Biochemist: A binder at this site has to cover greasy leucine and aromatic side chains on helices while also satisfying the polar groups among them and the acidic residues alongside. What are we working with?

The target is a protein adenylyltransferase from Pseudomonadota, possibly one domain of it: MGREIRSVDIAKGGTRFCTCGRIDAEAQKIFDALQKDHWLSGLNKERFCEKLAEYYCELNMIHPFREGNGRVQRIFFEHLALSAGYELDWENVSRDEWIQANIDGVNVNYGPMEKIFKRIVRPL

The starting binder is a nanobody: EVQLVESGGRLVRTGGSLRLSCAASGFTSSTGSFGWFRQAPGKEREVVAAIVLLLGLTWHADFVKGRFTISRDNAKNTVYLQMNSLKPEDTAVYYCAASRLASRLRSATYWGQGTQVTVSS

Folding the sequences together gives this model.
């Protein structure tokens, strides 16, 4: 039968929860907010890019950006953009610019990300 | 192998209604998208409506909003375009398209052969 990982070891260490559970709850708050914002539908390009940058960076702060995690997050926002009448053209975004925009977003400076989105968001 | 087969295109009078179907075999992505496009003779192909599978959300071009509705039957793996209040300028070949990546719907990998819709005065 062997000894398996027990929740007692987590509680004994004074750590109340694994970070995975906390991340899920915070991500759900962001998804709920998006739903209340009608998944960013009905916005002109300027307002859409502003909101997109805010939501992108907010979600990124909860799920620290790693190469695999970043791909999933980009796919999600690509789908959201499409449903709002926009496509994202990532081909004109360098790796260094993208990384710096994400760093700035962790510091609650959404301007660089908004600038990227204004360049890559295109009407359907 | 992925196949998209449109059906339902025909001649209708102005003000009439028509429902197009797109049967999608072999397409099993839960994160992809479908779109309806149209192309009139001498015109560029234009997107009419889109549906994203992950969120189940839809989008319609302004020139068809309120008249056309895209929908999907998950059980039949079929995408529909309900067209109401048809006008002569809606005359075109209508194409179903699918992409595994939402950002690439305009350059989608999978396309149907098209179905002709003709709207007479």

Structural biologist: Every structure and outcome here is a model's prediction, plausible but unconfirmed by measurement. Numbering runs sequentially along each chain, not by an antibody scheme.

Of the binder's three loops, CDR1 starts with backbone hydrogen bonds from Thr31 and Gly32 to target His79. CDR2 lies across target Trp39 and the helix carrying His79, Leu82 and Ser83. CDR3 meets the same helix and reaches target Glu87 and Leu124.

Biochemist: What does the first round, Leu57→Thr in CDR2, do?

Structural biologist: Computed binding goes down. Leu57 rests against target Trp39 and Ser83, and with threonine the model cannot place the binder confidently. A shorter side chain may cover the tryptophan less well in this setting, but that is an inference. The start remains the current lead.

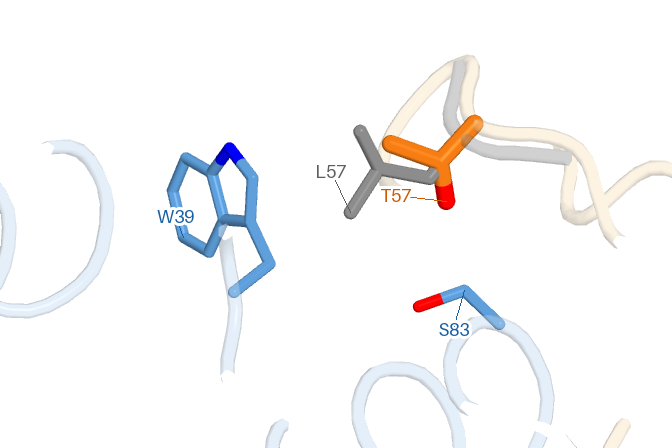
Leu57→Thr near target Trp39 and Ser83, with the old side chain gray, the new one orange and target residues blue. In every panel, a dashed line is a polar contact in that particular model; the text follows the consensus of the predictions, so the two can differ.

Biochemist: And Leu101→Trp, in CDR3?

Structural biologist: That also lowers computed binding, so leucine stays. Leu101 has no consistent target contact in the starting design, and the variant has no reliable pose, so the contacts do not explain the loss.

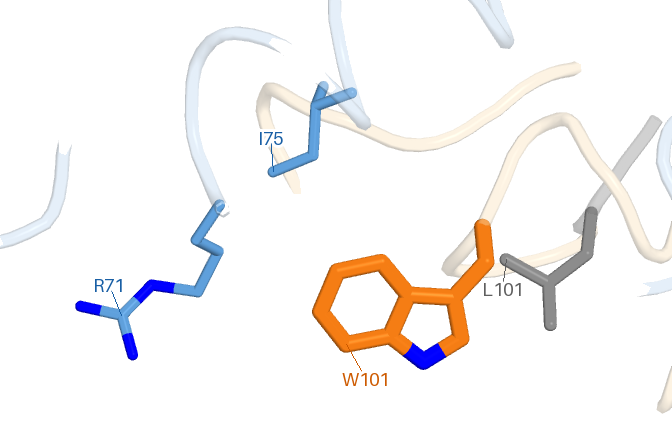
Leu101→Trp with target Arg71 and Ile75.

Biochemist: What about Val52→Asn in CDR2?

Structural biologist: Computed binding falls steeply, and valine is kept. Val52 sits against target His79 and Leu82, whereas the variant's placement is uncertain. Asparagine is similar in size, but its amide needs hydrogen-bond partners, which probably makes it costly to bury against a leucine.

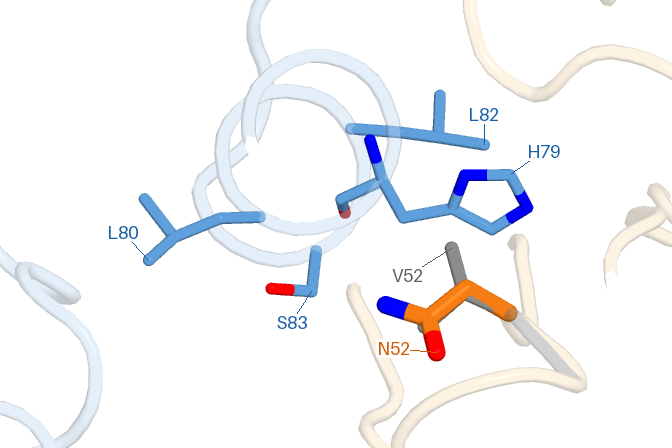
Val52→Asn, laid onto the earlier pose, with target His79, Leu80, Leu82 and Ser83.

Biochemist: How do Leu57→Ile and, in CDR3, Ala102→Ser fare together?

Structural biologist: They send computed binding far down, and neither is retained. In the current lead, Leu57 meets target Trp39 and Ser83, while Ala102 nestles against target Glu78, His79 and Leu82. The variant gives no trustworthy pose. Either the altered branching at 57 or the added hydroxyl at 102 could be responsible.

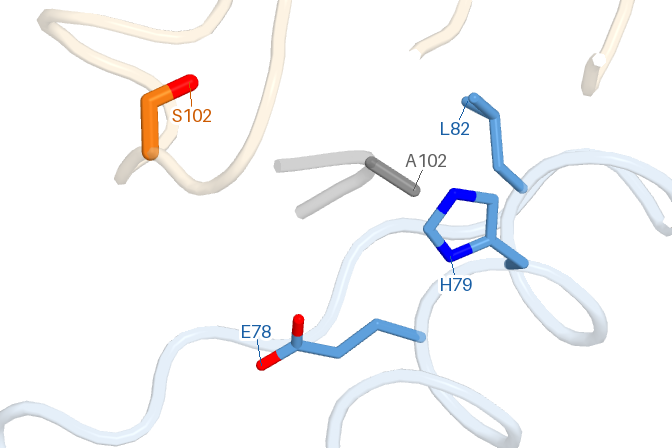
Ala102→Ser, laid onto the earlier pose, with target Glu78, His79 and Leu82.

Biochemist: What happens with Thr31→Ile in CDR1 and Gly56→Asp in CDR2?

Structural biologist: Computed binding goes up, making this the current lead. Position 31 loses its backbone hydrogen bond to target His79, and neither new side chain holds a steady contact. The binder shifts, however. Its Val52 gains target Ser83, its Leu101 makes a backbone hydrogen bond to His79, and its Arg104 settles against Glu87, while its Ser103 leaves Glu78. The benefit may come from this reseating, though neither substitution can be credited alone.

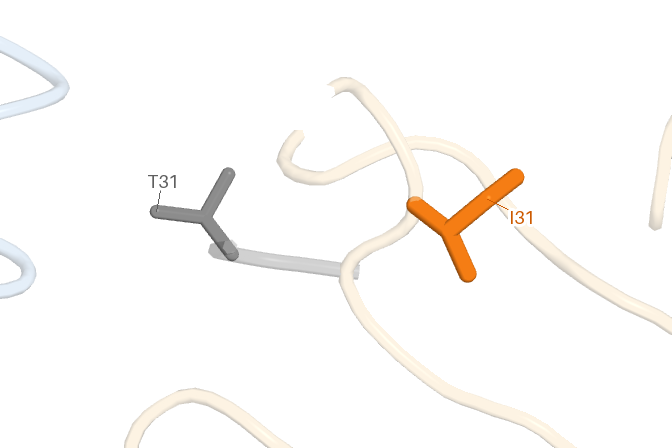
Thr31→Ile, with the old binder laid onto the new pose and no target residue close enough to draw.

Biochemist: From that lead, what does Arg104→Ser in CDR3 do?

Structural biologist: It brings computed binding down. Arg104 lies along target Glu87 and forms a salt bridge with Asp89, whereas serine only grazes Glu87. The pose moves, and binder Leu105 and Arg106 lose their backbone hydrogen bonds to Glu87, although Arg106 gains a salt bridge to it. A long, positive side chain seems to suit this acidic patch, and Arg104 stays.

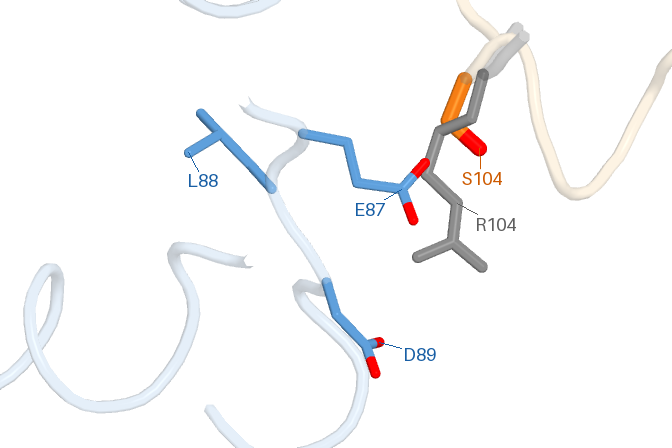
Arg104→Ser with target Glu87, Leu88 and Asp89.

Biochemist: And Leu57→Phe combined with Leu101→Thr?

Structural biologist: There is a large drop in computed binding, so both leucines remain. Leu57 contacts target Trp39 and Ser83, and Leu101 now leans on target Ile75 and His79. The model finds no dependable arrangement for the variant, and this round cannot separate extra bulk at 57 from lost hydrophobic surface at 101.

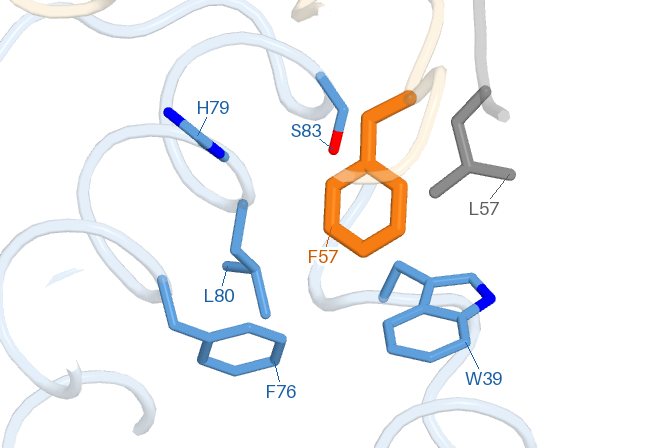
Leu57→Phe with target Trp39, Phe76, His79, Leu80 and Ser83.

Biochemist: What about two arginines in CDR2, Leu53→Arg and Leu57→Arg?

Structural biologist: Computed binding holds about level, and the current lead is unchanged. Position 53 has no lasting target contact with either residue. Arg57 lies against target Trp39 and Ser83 as leucine does, perhaps because the hydrocarbon part of arginine can stand in for a nonpolar side chain.

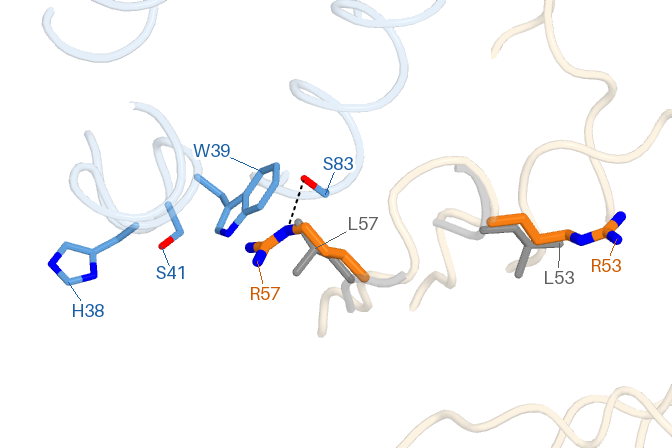
Leu57→Arg and Leu53→Arg with target His38, Trp39, Ser41 and Ser83.

Biochemist: How does Ser33→Tyr in CDR1 fare?

Structural biologist: Computed binding decreases, so serine is kept. Ser33 only brushes target Leu82, while tyrosine packs against it. That added contact does not account for the result, and it shows that touching more of the target need not help.

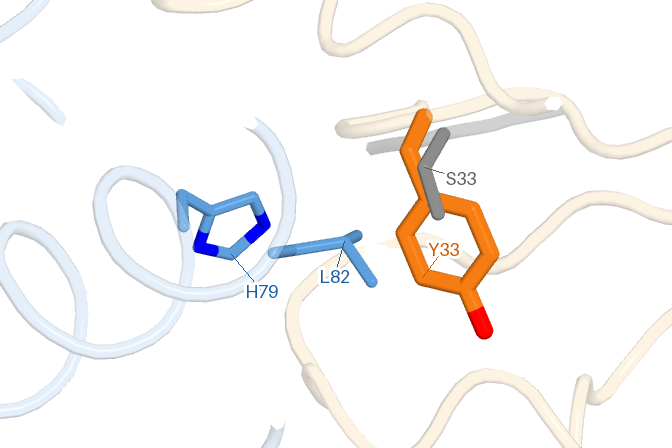
Ser33→Tyr with target His79 and Leu82.

Biochemist: What does Leu57→Thr do on the current lead?

Structural biologist: This time computed binding rises, and the variant becomes the current lead. Thr57 keeps the contact with target Trp39 and hydrogen-bonds to Ser83, which a leucine side chain cannot do. Elsewhere, binder Leu55 gains target Trp39, Leu101 reaches target Ile5, and Arg106 forms a salt bridge with target Glu87, while binder Trp59 leaves Ser83.

The same substitution hurts in the first round, and the two backgrounds differ only at 31 and 56. Their shifted pose plausibly puts the hydroxyl where it can find a partner.

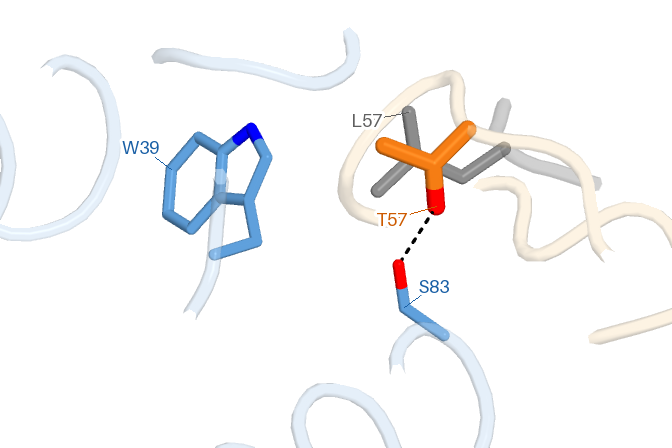
Leu57→Thr with target Trp39 and Ser83.

Biochemist: And Leu101→Thr by itself?

Structural biologist: Computed binding goes down, and leucine stays. Leu101 touches target Ile5 and His79 and makes a backbone hydrogen bond to His79. Threonine barely reaches the histidine, and the binder changes position. It is probably too short to fill the same space.

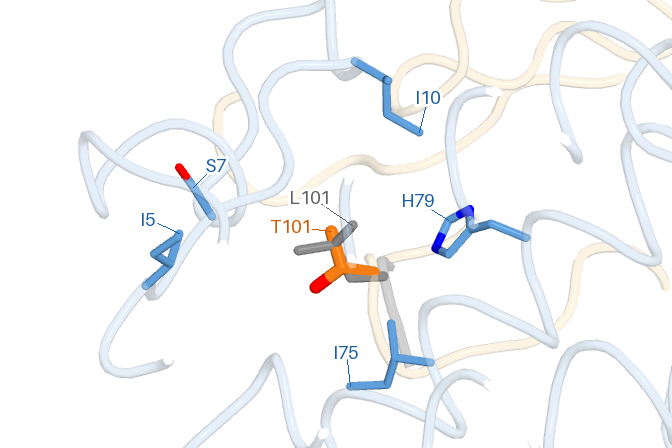
Leu101→Thr with target Ile5, Ile10, Ile75 and His79.

Biochemist: What comes of Ser30→Asp in CDR1 with Arg106→Phe in CDR3?

Structural biologist: Computed binding drops sharply, and the pair is set aside. Position 30 has no stable target contact before or after. Phe106 lies against target Glu87 and Leu124 but cannot replace arginine's salt bridge to Glu87, and binder Leu101 loses target Ile5. The missing charge pair is a likely cause, though Asp30 may contribute.

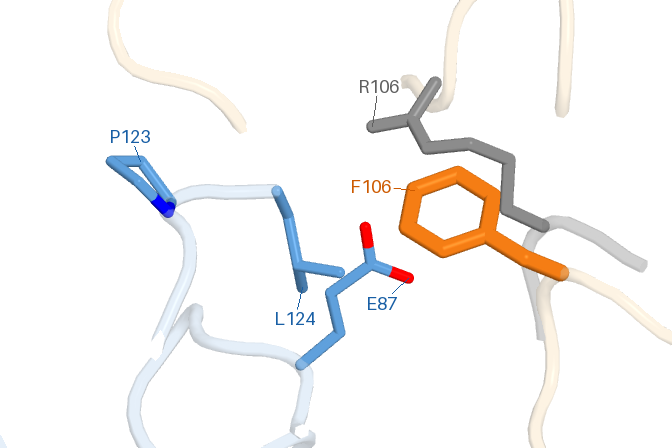
Arg106→Phe with target Glu87, Pro123 and Leu124.

Biochemist: How about Leu101→Phe?

Structural biologist: It takes computed binding down a long way, so the current lead stands. Leucine's contacts with target Ile5 and His79 vanish, backbone hydrogen bond included, and phenylalanine finds no steady replacement. Binder Leu54 also loses target Phe76. Being hydrophobic is apparently not enough here, perhaps because a rigid ring fits poorly.

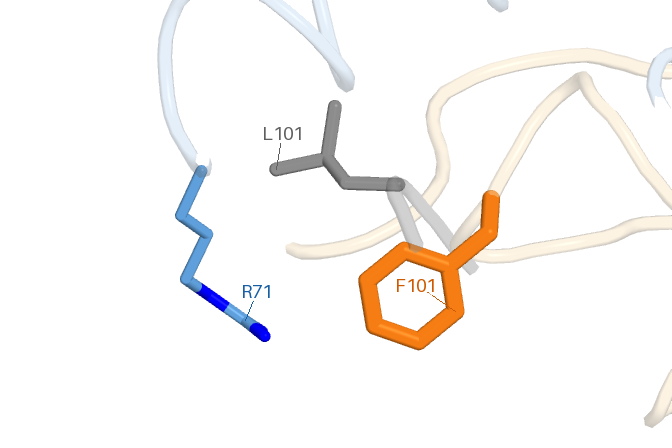
Leu101→Phe near target Arg71, with the old binder laid onto the new pose.

Biochemist: And Leu101→His?

Structural biologist: Computed binding is lower, and leucine is again retained. Histidine only skims target Ile75, Glu78 and His79, in place of leucine's fuller contact with Ile5 and His79. Together with threonine, phenylalanine and tryptophan, this suggests a preference for leucine's size and aliphatic shape.

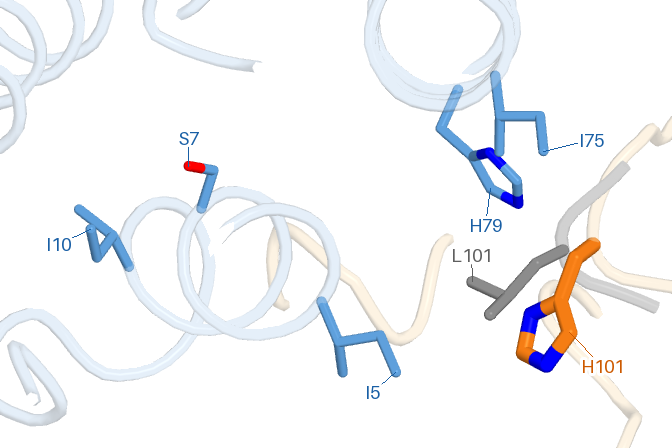
Leu101→His with target Ile5, Ile10, Ile75 and His79.

Biochemist: What do Leu53→Asn and Ala102→Gly do together?

Structural biologist: They leave computed binding about the same and are not carried forward. Position 53 still has no regular partner on the target. Ala102 rests on target Ile75, while glycine makes only glancing contact with Ile75, Glu78 and His79. Framework Val47 loses target Leu124, and binder Leu101 loses its backbone hydrogen bond to His79, so that bond alone may not explain the preference for leucine.

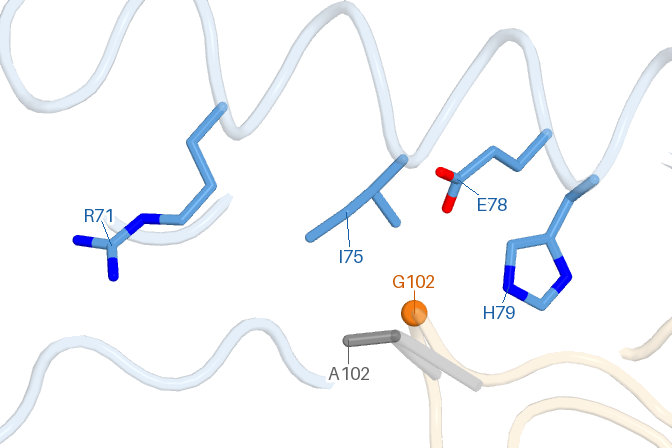
Ala102→Gly with target Arg71, Ile75, Glu78 and His79.

Biochemist: What about Thr109→Asp in CDR3?

Structural biologist: Computed binding goes up, and Asp109 joins the current lead. Neither threonine nor aspartate touches the target consistently, so the contacts offer no explanation. An effect on loop shape or longer-range electrostatics is possible, but speculative.

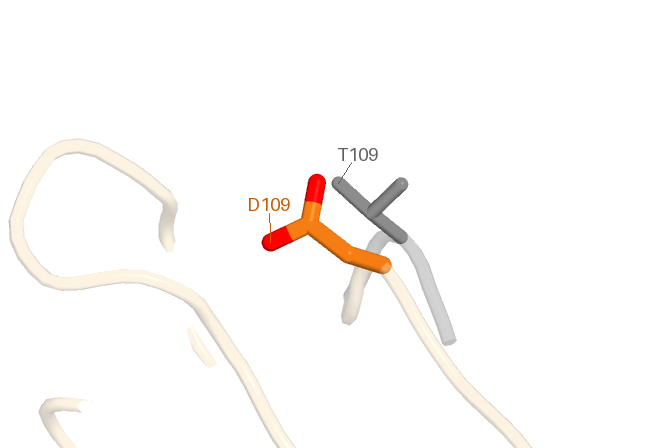
Thr109→Asp, with no target residue close enough to draw.

Biochemist: And Leu105→His, in the same loop?

Structural biologist: Computed binding falls heavily, and leucine stays. Leu105 sits against target Leu82, and with histidine the model cannot settle on a pose. A polar ring is presumably a poor substitute in a contact between two leucines.

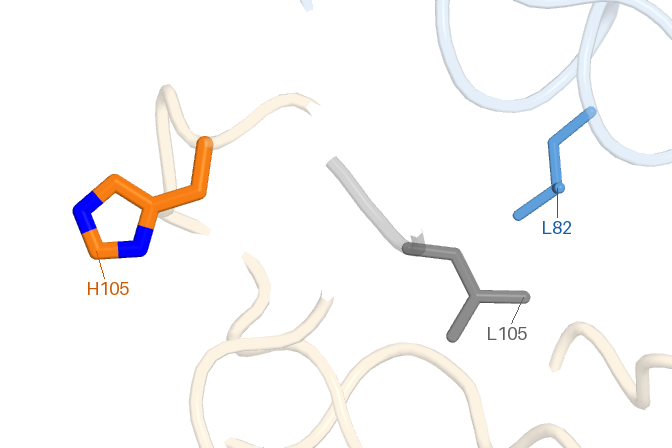
Leu105→His, laid onto the earlier pose, with target Leu82.

Biochemist: Which design ranks highest overall?

Structural biologist: The one carrying Thr31→Ile, Gly56→Asp, Leu57→Thr and Thr109→Asp. Its computed binding is far above that of the start, and its interface is predicted with confidence.

Its sequence is: EVQLVESGGRLVRTGGSLRLSCAASGFTSSIGSFGWFRQAPGKEREVVAAIVLLLDTTWHADFVKGRFTISRDNAKNTVYLQMNSLKPEDTAVYYCAASRLASRLRSADYWGQGTQVTVSS

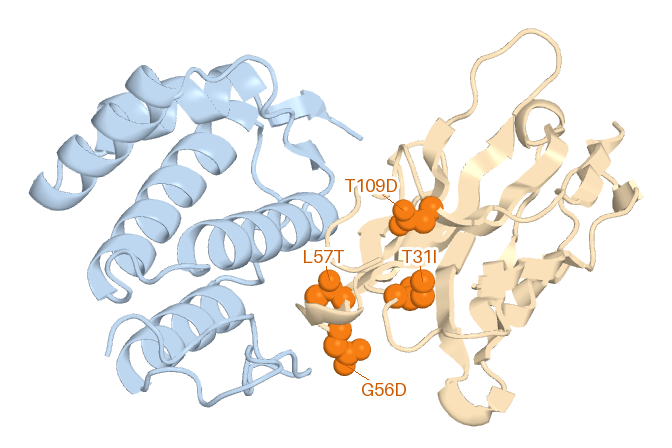
The whole final complex, with the target pale blue, the binder pale orange and side chains that differ from the start as orange spheres.

Biochemist: So what does this target want from a binder?

Structural biologist: The predictions favor a well-fitted nonpolar cover for its helical surface. In CDR2, Val52 meets target His79, Leu82 and Ser83, while Leu54 and Leu55 share target Phe76. In CDR3, Leu101 meets target His79, a small residue at 102 faces target Ile75, and Leu105 covers target Leu82. Binder Val47 and Trp59 add contacts with target Leu124.

Around that cover, they favor matched polar groups: arginines at binder 104 and 106 toward target Glu87 and Asp89, and threonine at 57 for target Ser83. That threonine helps only in the background with Ile31 and Asp56, a pair that, like Asp109, is favored without steady contacts of its own.

The predictions argue against polar replacements at binder 52 and 105, rings or a shorter side chain at 101, tyrosine at 33, and giving up the positive charges that face the target's acidic patch.